Scientist: The target is a peptidase C39-like domain-containing protein from Verrucomicrobiota, possibly just one domain of it: MTNDPLTPSQADRKRTLRLALLCIAFTICGSLGYHFYDHWQTRKRAEAEWSRLGPLEPSGGSFQRPRLELDVPLFRQADDRWRNDKLGNTPATLGAEGCAVASAAMVLASYGIDTDPGRLNKLVTDANGYEGQGWLDWDKAAEVTGNIARKVYEDDPSYKLIDQNLARKNPVIVRLRTESGITHFVVIAGKDGLDYLTRDPGAGAAKGLYPLKEFGSKIEKLRFYEKVK

The starting nanobody, numbered sequentially rather than by an antibody scheme, is: QVQLQESGGGLVQAGGSLRLSCAASRSNVIIYKMNWYRQPPGMQRELVATIRSSGRIKYADSVKGRFTISRDRARNTVYLQMNSLKPEDTGVYYCNARGVDVETLRSRDYWGQGTQVTVSS

Predicted starting complex, target first:
């Protein structure tokens, strides 16, 4: 019996080596496949959460570096010049309940509109732009200041909507709620890392531009304008 | 841009049921509200049902208790289950989406082509 080019012992070693290499390759392919699947699922979940509409934590979304600060003027709703002004034909005052119109005034002024909470409130009042017990008509606020701005959005927030506005250097207005259930409006005027920075027309005005998380509320609702002129 | 495609319309006897579907195309638009409208023969288009991204739902009084709106987020599809159908429910049913284009930050309405629903007595 003539020998093959490989002895039976050499053939067994070659087959064992091939099987070992196939097992290694199978393991590597399985590991790579799991990593690609896991990476793809993680990215898909992150995109879904970024785009999700609904109440948000006051920190999140895209990581912002360097620190972004928008040039948004700070107006105090309790400023002596307008604190006692009524909201429309209601007993509510600008100082006590005027966070919405003050926040609108800050955004409109950031567009170069010459306004403040007192003057904006008068224009909105004269245009019947308050509903119910002093609920601001956000469209009316833009209309009475010459249609330089237009309301784009008034609904649930997403991190994507907020972050995209900040990337365009456009401030946004958010509704918050105290632990006692009282609603409050503030302007998001920046971001640092994951922390949104706010201009607060209420008691928080003394803090200047501060991290929204310090208010201690989820973001419940979102409003934003666009400058059209 | 969002493209909306309605399906599921047809002819049904009074008291019957239909399920309408509205599939939304994938896009750079964040849809925050989906509506069903209907246009009865010779009449103006009227709102039937609304579903918001939050899950909040509203119905027209004329369809409360008979119609159910729902959403499948995975399929990007909104449904209108119509039960106890009446001849008065006859009309063209339109899907409507309101969304923000994230590239322009503009809010727009998007409309489907409509699907005919006919309820015979």
């Amino acid at each position: 019996m003539t020998n093959d080019p490989l002895t039976p012992s050499q053939a067994d070693r070659k087959r064992t080596l091939r099987l070992a290499l196939l097992c290694i390759a199978f393991t590597i392919c399985g590991s790579l496949g799991y990593h690609f699947y896991d990476h793809w699922q993680t990215r898909k979940r992150a995109e879904a959460e970024w785009s999700r509409l609904g109440p948000l934590e006051p920190s999140g979304g895209s990581f912002q570096r360097p620190r972004l600060e928008l040039d948004v003027p700070l107006f105090r709703q309790a400023d002596d010049r307008w604190r006692n002004d009524k909201l429309g034909n209601t007993p509510a005052t600008l100082g006590a309940e005027g966070c919405a119109v003050a926040s609108a005034a800050m955004v409109l002024a950031s567009y170069g509109i010459d306004t403040d909470p007192g003057r904006l409130n008068k224009l909105v009042t004269d245009a019947n732009g308050y509903e119910g017990q002093g609920w601001l008509d956000w469209d009316k606020a833009a209309e009475v200041t010459g249609n330089i701005a237009r309301k784009v959005y008034e609904d649930d927030p997403s991190y994507k909507l907020i972050d995209q506005n900040l990337a365009r250097k456009n401030p946004v207005i958010v509704r918050l709620r105290t632990e006692s259930g009282i609603t409050h409006f503030v302007v998001i005027a920046g971001k640092d890392g994951l922390d949104y920075l706010t201009r607060d027309p209420g008691a928080g005005a003394a803090k200047g531009l501060y991290p929204l998380k310090e208010f201690g509320s989820k973001i419940e609702k979102l409003r934003f304008y666009e400058k059209v002129k | 841009q969002v493209q909306l495609q309605e399906s599921g319309g047809g002819l049904v006897q009074a008291g019957g049921s239909l399920r309408l579907s509205c599939a939304a195309s994938r896009s750079n638009v964040i849809i925050y509200k989906m509506n069903w409208y209907r246009q009865p023969p010779g009449m103006q288009r009227e709102l039937v049902a609304t579903i918001r991204s939050s899950g909040r739902i509203k119905y027209a009084d004329s369809v409360k208790g008979r119609f159910t709106i729902s959403r499948d987020r995975a399929r990007n599809t909104v449904y209108l289950q119509m039960n106890s159908l009446k001849p008065e429910d006859t009309g063209v049913y339109y899907c409507n989406a309101r969304g923000v284009d994230v590239e322009t930050l503009r809010s727009r309405d998007y409309w489907g082509q409509g699907t005919q629903v006919t309820v015979s007595s």

Every structure and binding outcome we discuss is computed, with no measurement behind it.

What does I30L do in the binder's CDR1, where isoleucine rests against the target's L53, K160 and L161?

Colleague: That design is predicted to bind worse, so the start remains our reference, the best design so far. Leucine keeps the target's L53 and L161 but loses K160, and the binder shifts. The different branching may fit this pose less well.

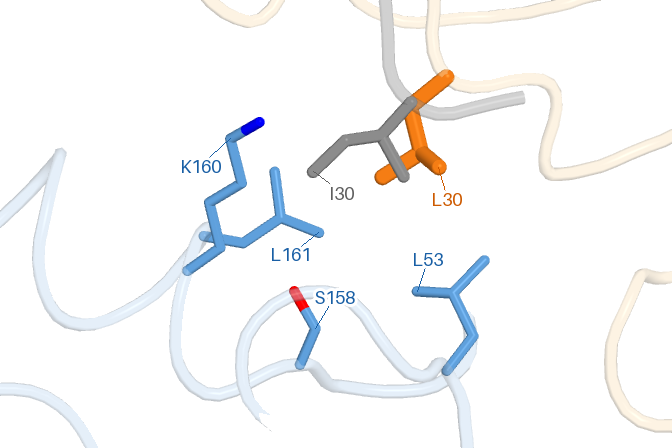
I30L near the target's L53, K160 and L161, with the old side chain gray, the new one orange and target residues blue. Dashes in these pictures mark polar contacts in a single prediction; the discussion ignores those that don't recur across predictions.

Scientist: And I30D, against those same three residues?

Colleague: It comes out far behind in the prediction, with no reliable placement on the target. A charged carboxylate probably suits the two neighbouring leucines badly, despite the nearby lysine.

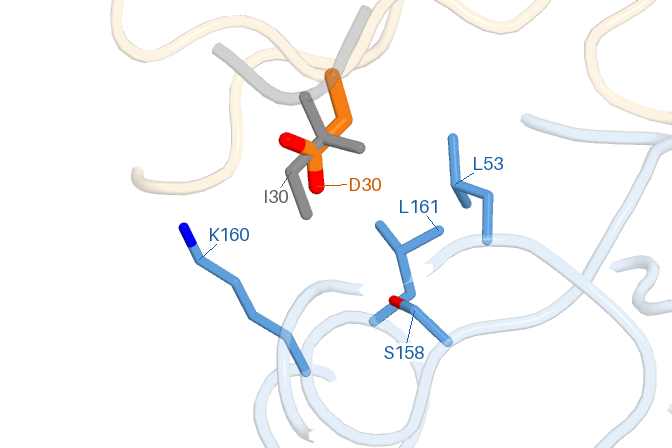
I30D with the target's L53, K160 and L161.

Scientist: In CDR3, the binder's R106 lies near the target's R150, another positive charge. What about R106Y?

Colleague: It is a poorer predicted binder. Tyrosine removes that pairing of like charges but only grazes the target's E226. Arginine may be more useful near that acidic residue than it is costly near R150.

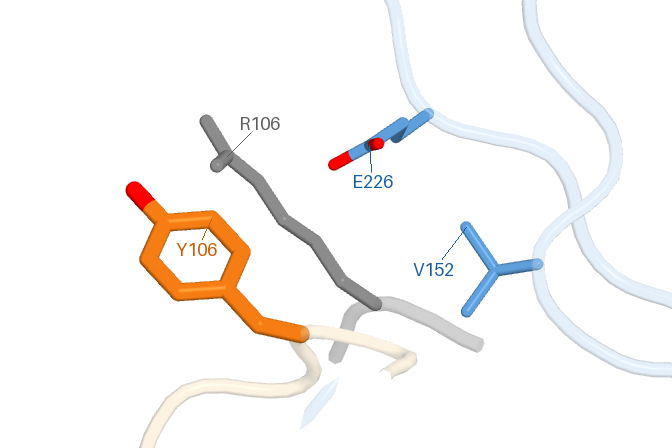
R106Y with the target's V152 and E226.

Scientist: The binder's L105 lies against Q164, N165 and R168 on a target helix. How does L105Y fare?

Colleague: The modelled interface deteriorates sharply, and no dependable pose emerges. The ring may be hard to accommodate in this particular arrangement, though there are no trustworthy contacts to check that against.

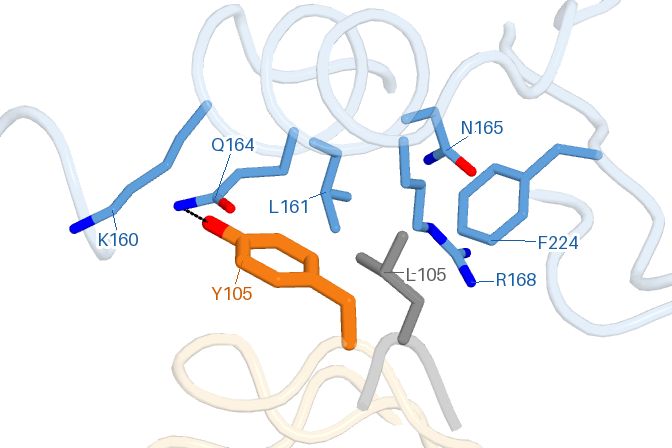
L105Y with the target's Q164, N165 and R168.

Scientist: Back in CDR1, Y32 touches the target's Y153 and D155. What happens with Y32V?

Colleague: It is predicted to bind more weakly. Valine touches the same two residues, but presumably covers less of the strand than an aromatic ring does.

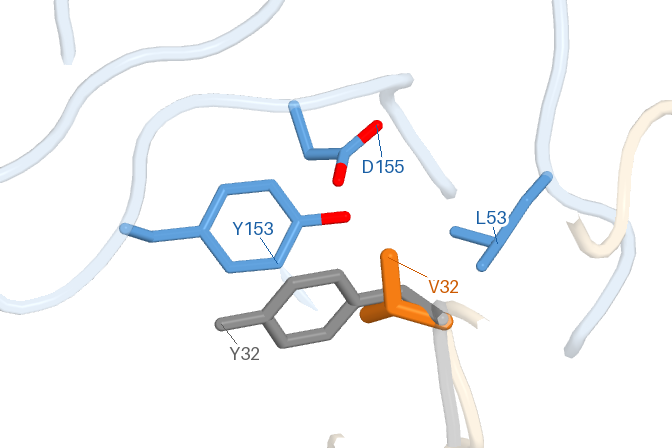
Y32V with the target's Y153 and D155.

Scientist: What about V100F in CDR3, where valine sits against the target's Y153 and L161?

Colleague: That design is predicted to bind far worse, and its position is uncertain. Phenylalanine is hydrophobic too, so the likely problem is bulk in a space that suits valine.

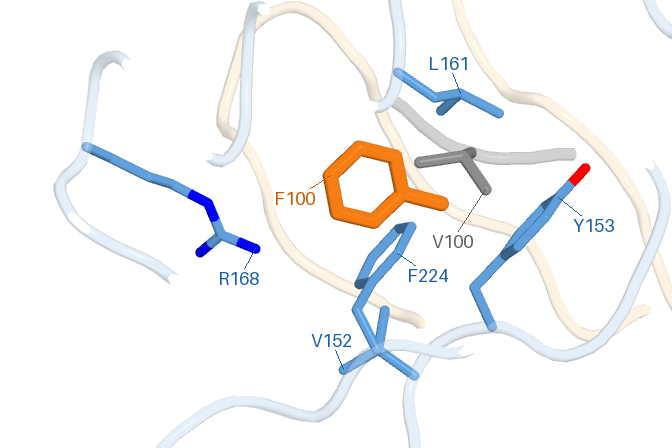
V100F with the target's V152, Y153, L161 and F224.

Scientist: And Y32L, replacing the tyrosine that meets the target's Y153 and D155?

Colleague: It falls far behind in the prediction and finds no convincing pose. Both aliphatic replacements trail tyrosine, suggesting that a flat ring matters. Why leucine suffers more than valine is unclear.

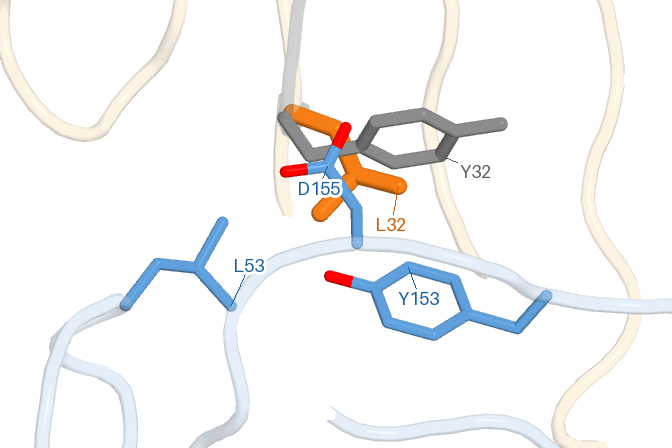
Y32L laid onto the earlier design's pose, with the target's Y153 and D155.

Scientist: What does Y32W do at that same spot beside Y153 and D155?

Colleague: It is predicted to bind far more tightly and becomes the reference. Tryptophan spans the target strand from K151 to D155 and hydrogen-bonds to the backbone of V152. Its broad ring and NH donor probably let it both cover and anchor to the strand.

The pose also shifts. The binder's R52 moves its salt bridge from the target's D155 to E154, while the binder's S53 and S54 gain hydrogen bonds to D155. Its I30 and S53 both leave the target's L53.

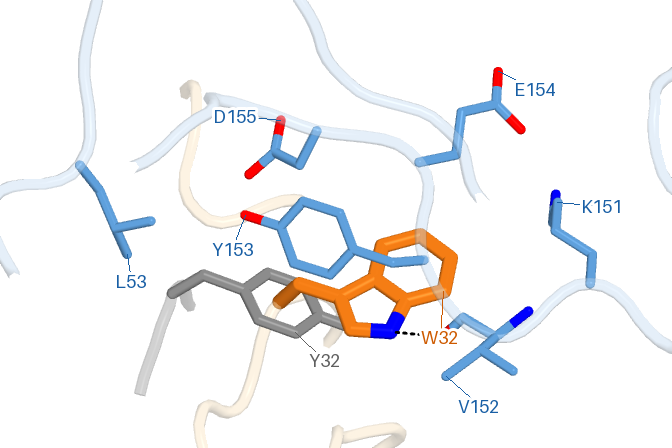
Y32W with the target's K151, V152, Y153, E154 and D155.

Scientist: The binder's V100 now touches the target's V152, Y153 and F224. How about V100R?

Colleague: It is a much poorer predicted binder, with no reliable pose. Arginine would bring length and charge into a hydrophobic patch. As with phenylalanine, there may simply be too little room.

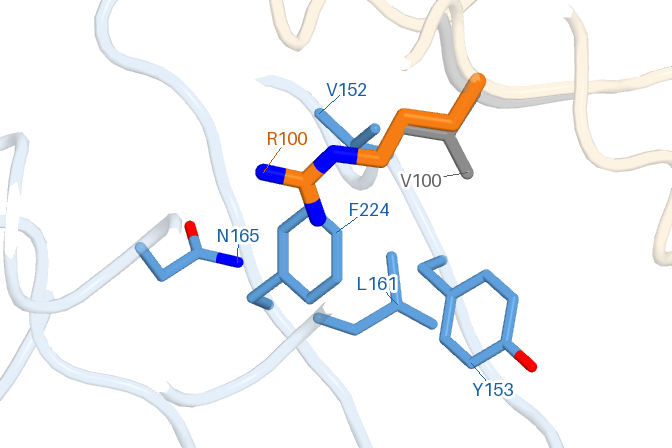
V100R laid onto the earlier design's pose, with the target's V152, Y153 and F224.

Scientist: In CDR2, S53 hydrogen-bonds to the target's D155 through both backbone and side chain. What does S53N do?

Colleague: The modelled interface improves, so this swap joins W32 in the reference. Asparagine retains only the backbone bond. The contacts don't explain the gain, but serine's side-chain bond appears dispensable here.

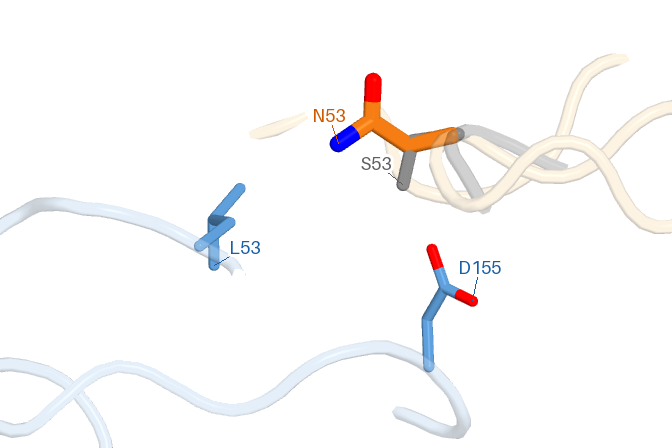
S53N with the target's L53 and D155.

Scientist: The binder's W32 covers the target's K151, Y153, E154 and D155 and bonds to V152's backbone. What if we add W32Y?

Colleague: That design is predicted to bind much more weakly. Tyrosine touches only Y153 and D155, the V152 bond disappears, and the binder's R52 loses its salt bridge to E154. New contacts with the target's L53, D156 and K160 don't compensate. The reference seems to depend on tryptophan even with N53 present.

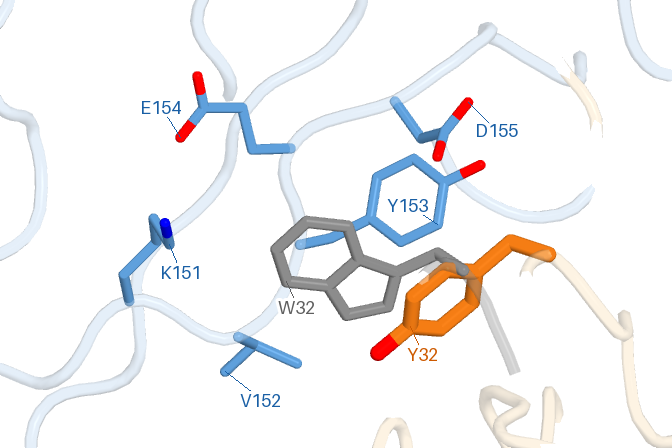
W32Y with the target's strand from K151 to D155.

Scientist: And W32F, replacing that same tryptophan along the strand?

Colleague: It comes out far behind in the prediction. Phenylalanine also reaches only the target's Y153 and D155, and the R52 salt bridge goes again. Aromatic character alone seems insufficient, although these swaps can't separate tryptophan's size from its hydrogen bond.

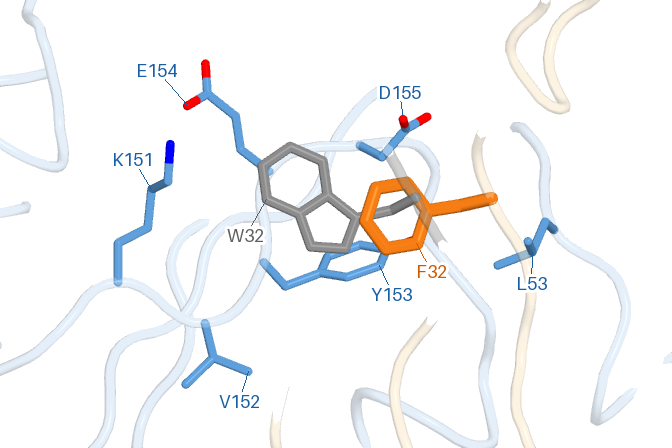
W32F with the target's K151, V152, Y153, E154 and D155.

Scientist: The binder's L105 still rests on the target's Q164, N165 and R168. How does L105S fare?

Colleague: Predicted binding is far worse. Serine hydrogen-bonds to Q164, makes a backbone bond to R168 and touches the target's F224. Nearby contacts rearrange too: the binder's V100 trades F224 for L161, and its E103 loses a backbone bond to R168. The new polar contacts probably can't replace the surface that a larger side chain buries against the helix.

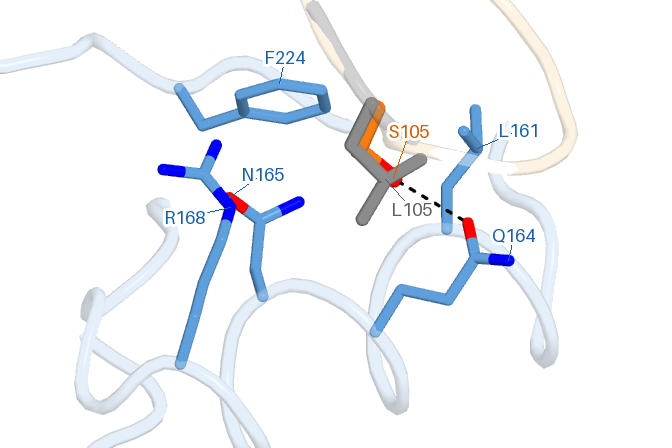
L105S with the old binder laid onto the new pose, showing the target's Q164, N165, R168 and F224.

Scientist: In CDR2, S54 bonds to the target's D155 through both backbone and side chain. What about S54N?

Colleague: It is predicted to bind worse. Only the backbone bond survives, and the binder's R52 stops nestling against the target's E154. Serine's short hydroxyl seems well placed for D155 here, so the swap that helps at position 53 doesn't transfer next door.

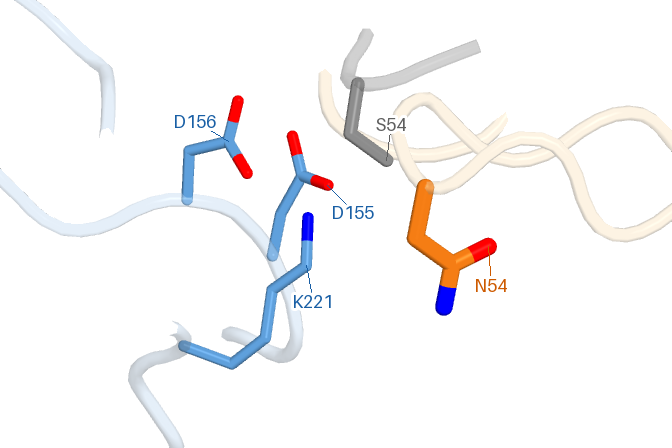
S54N with the target's D155, D156 and K221.

Scientist: What does L105Y do in the current reference, where leucine meets the target's Q164, N165 and R168?

Colleague: Predicted binding is about the same, and the reference keeps leucine. Tyrosine lies against the target's L161, Q164 and R168. Elsewhere, the binder's I30 loses L161 and its W32 loses D155, so gains and losses may cancel. This swap is very costly in the starting design, and the stronger hold on the strand may be what makes it tolerable now.

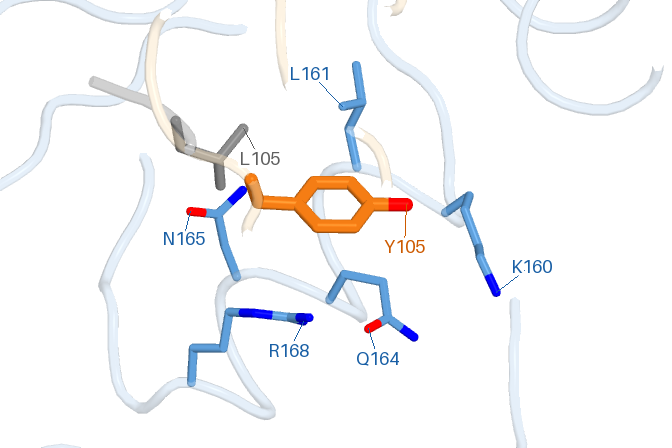
L105Y with the target's L161, Q164, N165 and R168.

Scientist: And I30L, now that the binder's isoleucine touches only the target's L161?

Colleague: This time it is a better predicted binder and becomes the reference. Leucine also touches only L161, so the contacts offer no clear explanation. Its shape may suit the shifted pose, in which isoleucine no longer has a K160 contact to lose.

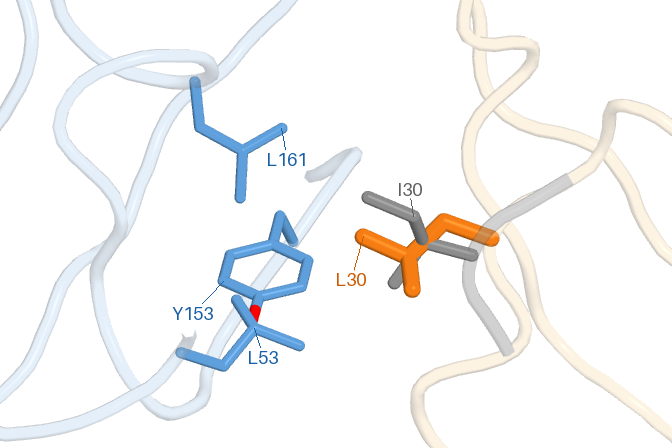
I30L with the target's L53, Y153 and L161.

Scientist: The binder's R56, in CDR2, has no consistent contact with the target. What about R56W?

Colleague: The prediction hardly changes, so arginine stays. Tryptophan finds no lasting partner either, which probably explains why it adds nothing. The binder's R98 loses its salt bridge to the target's D139, but also moves away from the like charge of K151.

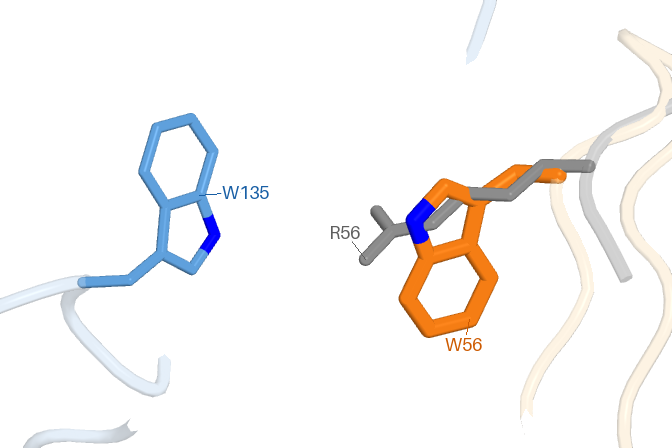
R56W with the target's W135.

Scientist: Which design is best overall?

Colleague: The one carrying Y32W, S53N and I30L, which is predicted to bind far better than the start and has a confidently modelled interface: QVQLQESGGGLVQAGGSLRLSCAASRSNVLIWKMNWYRQPPGMQRELVATIRNSGRIKYADSVKGRFTISRDRARNTVYLQMNSLKPEDTGVYYCNARGVDVETLRSRDYWGQGTQVTVSS

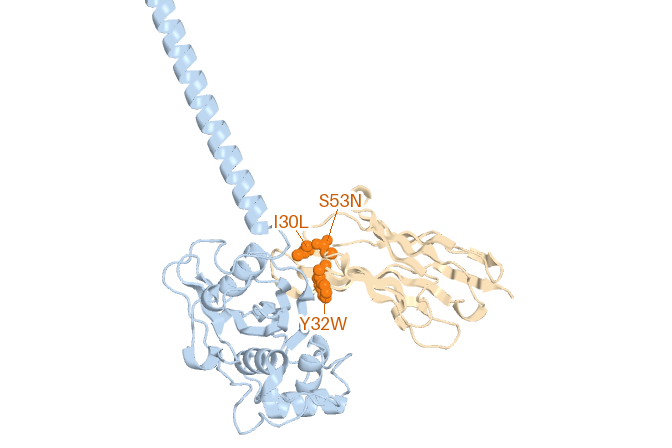
The final complex, with the target pale blue, the binder pale orange and side chains that differ from the start as orange spheres.

Scientist: So what does this target want from a binder?

Colleague: Above all, the predictions favor tryptophan at binder position 32, covering the target's K151 to D155 and bonding to V152's backbone. Beside it, CDR2 holds the strand's acidic end: R52 pairs with E154, while N53 and S54 bond to D155. Asparagine is favored at 53 and serine at 54.

They also favor compact, hydrophobic valine at binder position 100 against the target's V152, Y153 and F224. Position 105 needs a sizeable side chain against the helix, with leucine the safer choice, and position 30 prefers leucine against L161 in the final pose. The binder's R106 and R98 form salt bridges with the target's E226 and D139, though only R106 is tested by a swap.

The predictions argue against smaller residues at 32, bulky ones at 100, serine at 105, tyrosine at 106 and aspartate at 30. They also caution against judging a design by its hydrogen bonds alone, or assuming that a swap behaves the same way once the pose has shifted.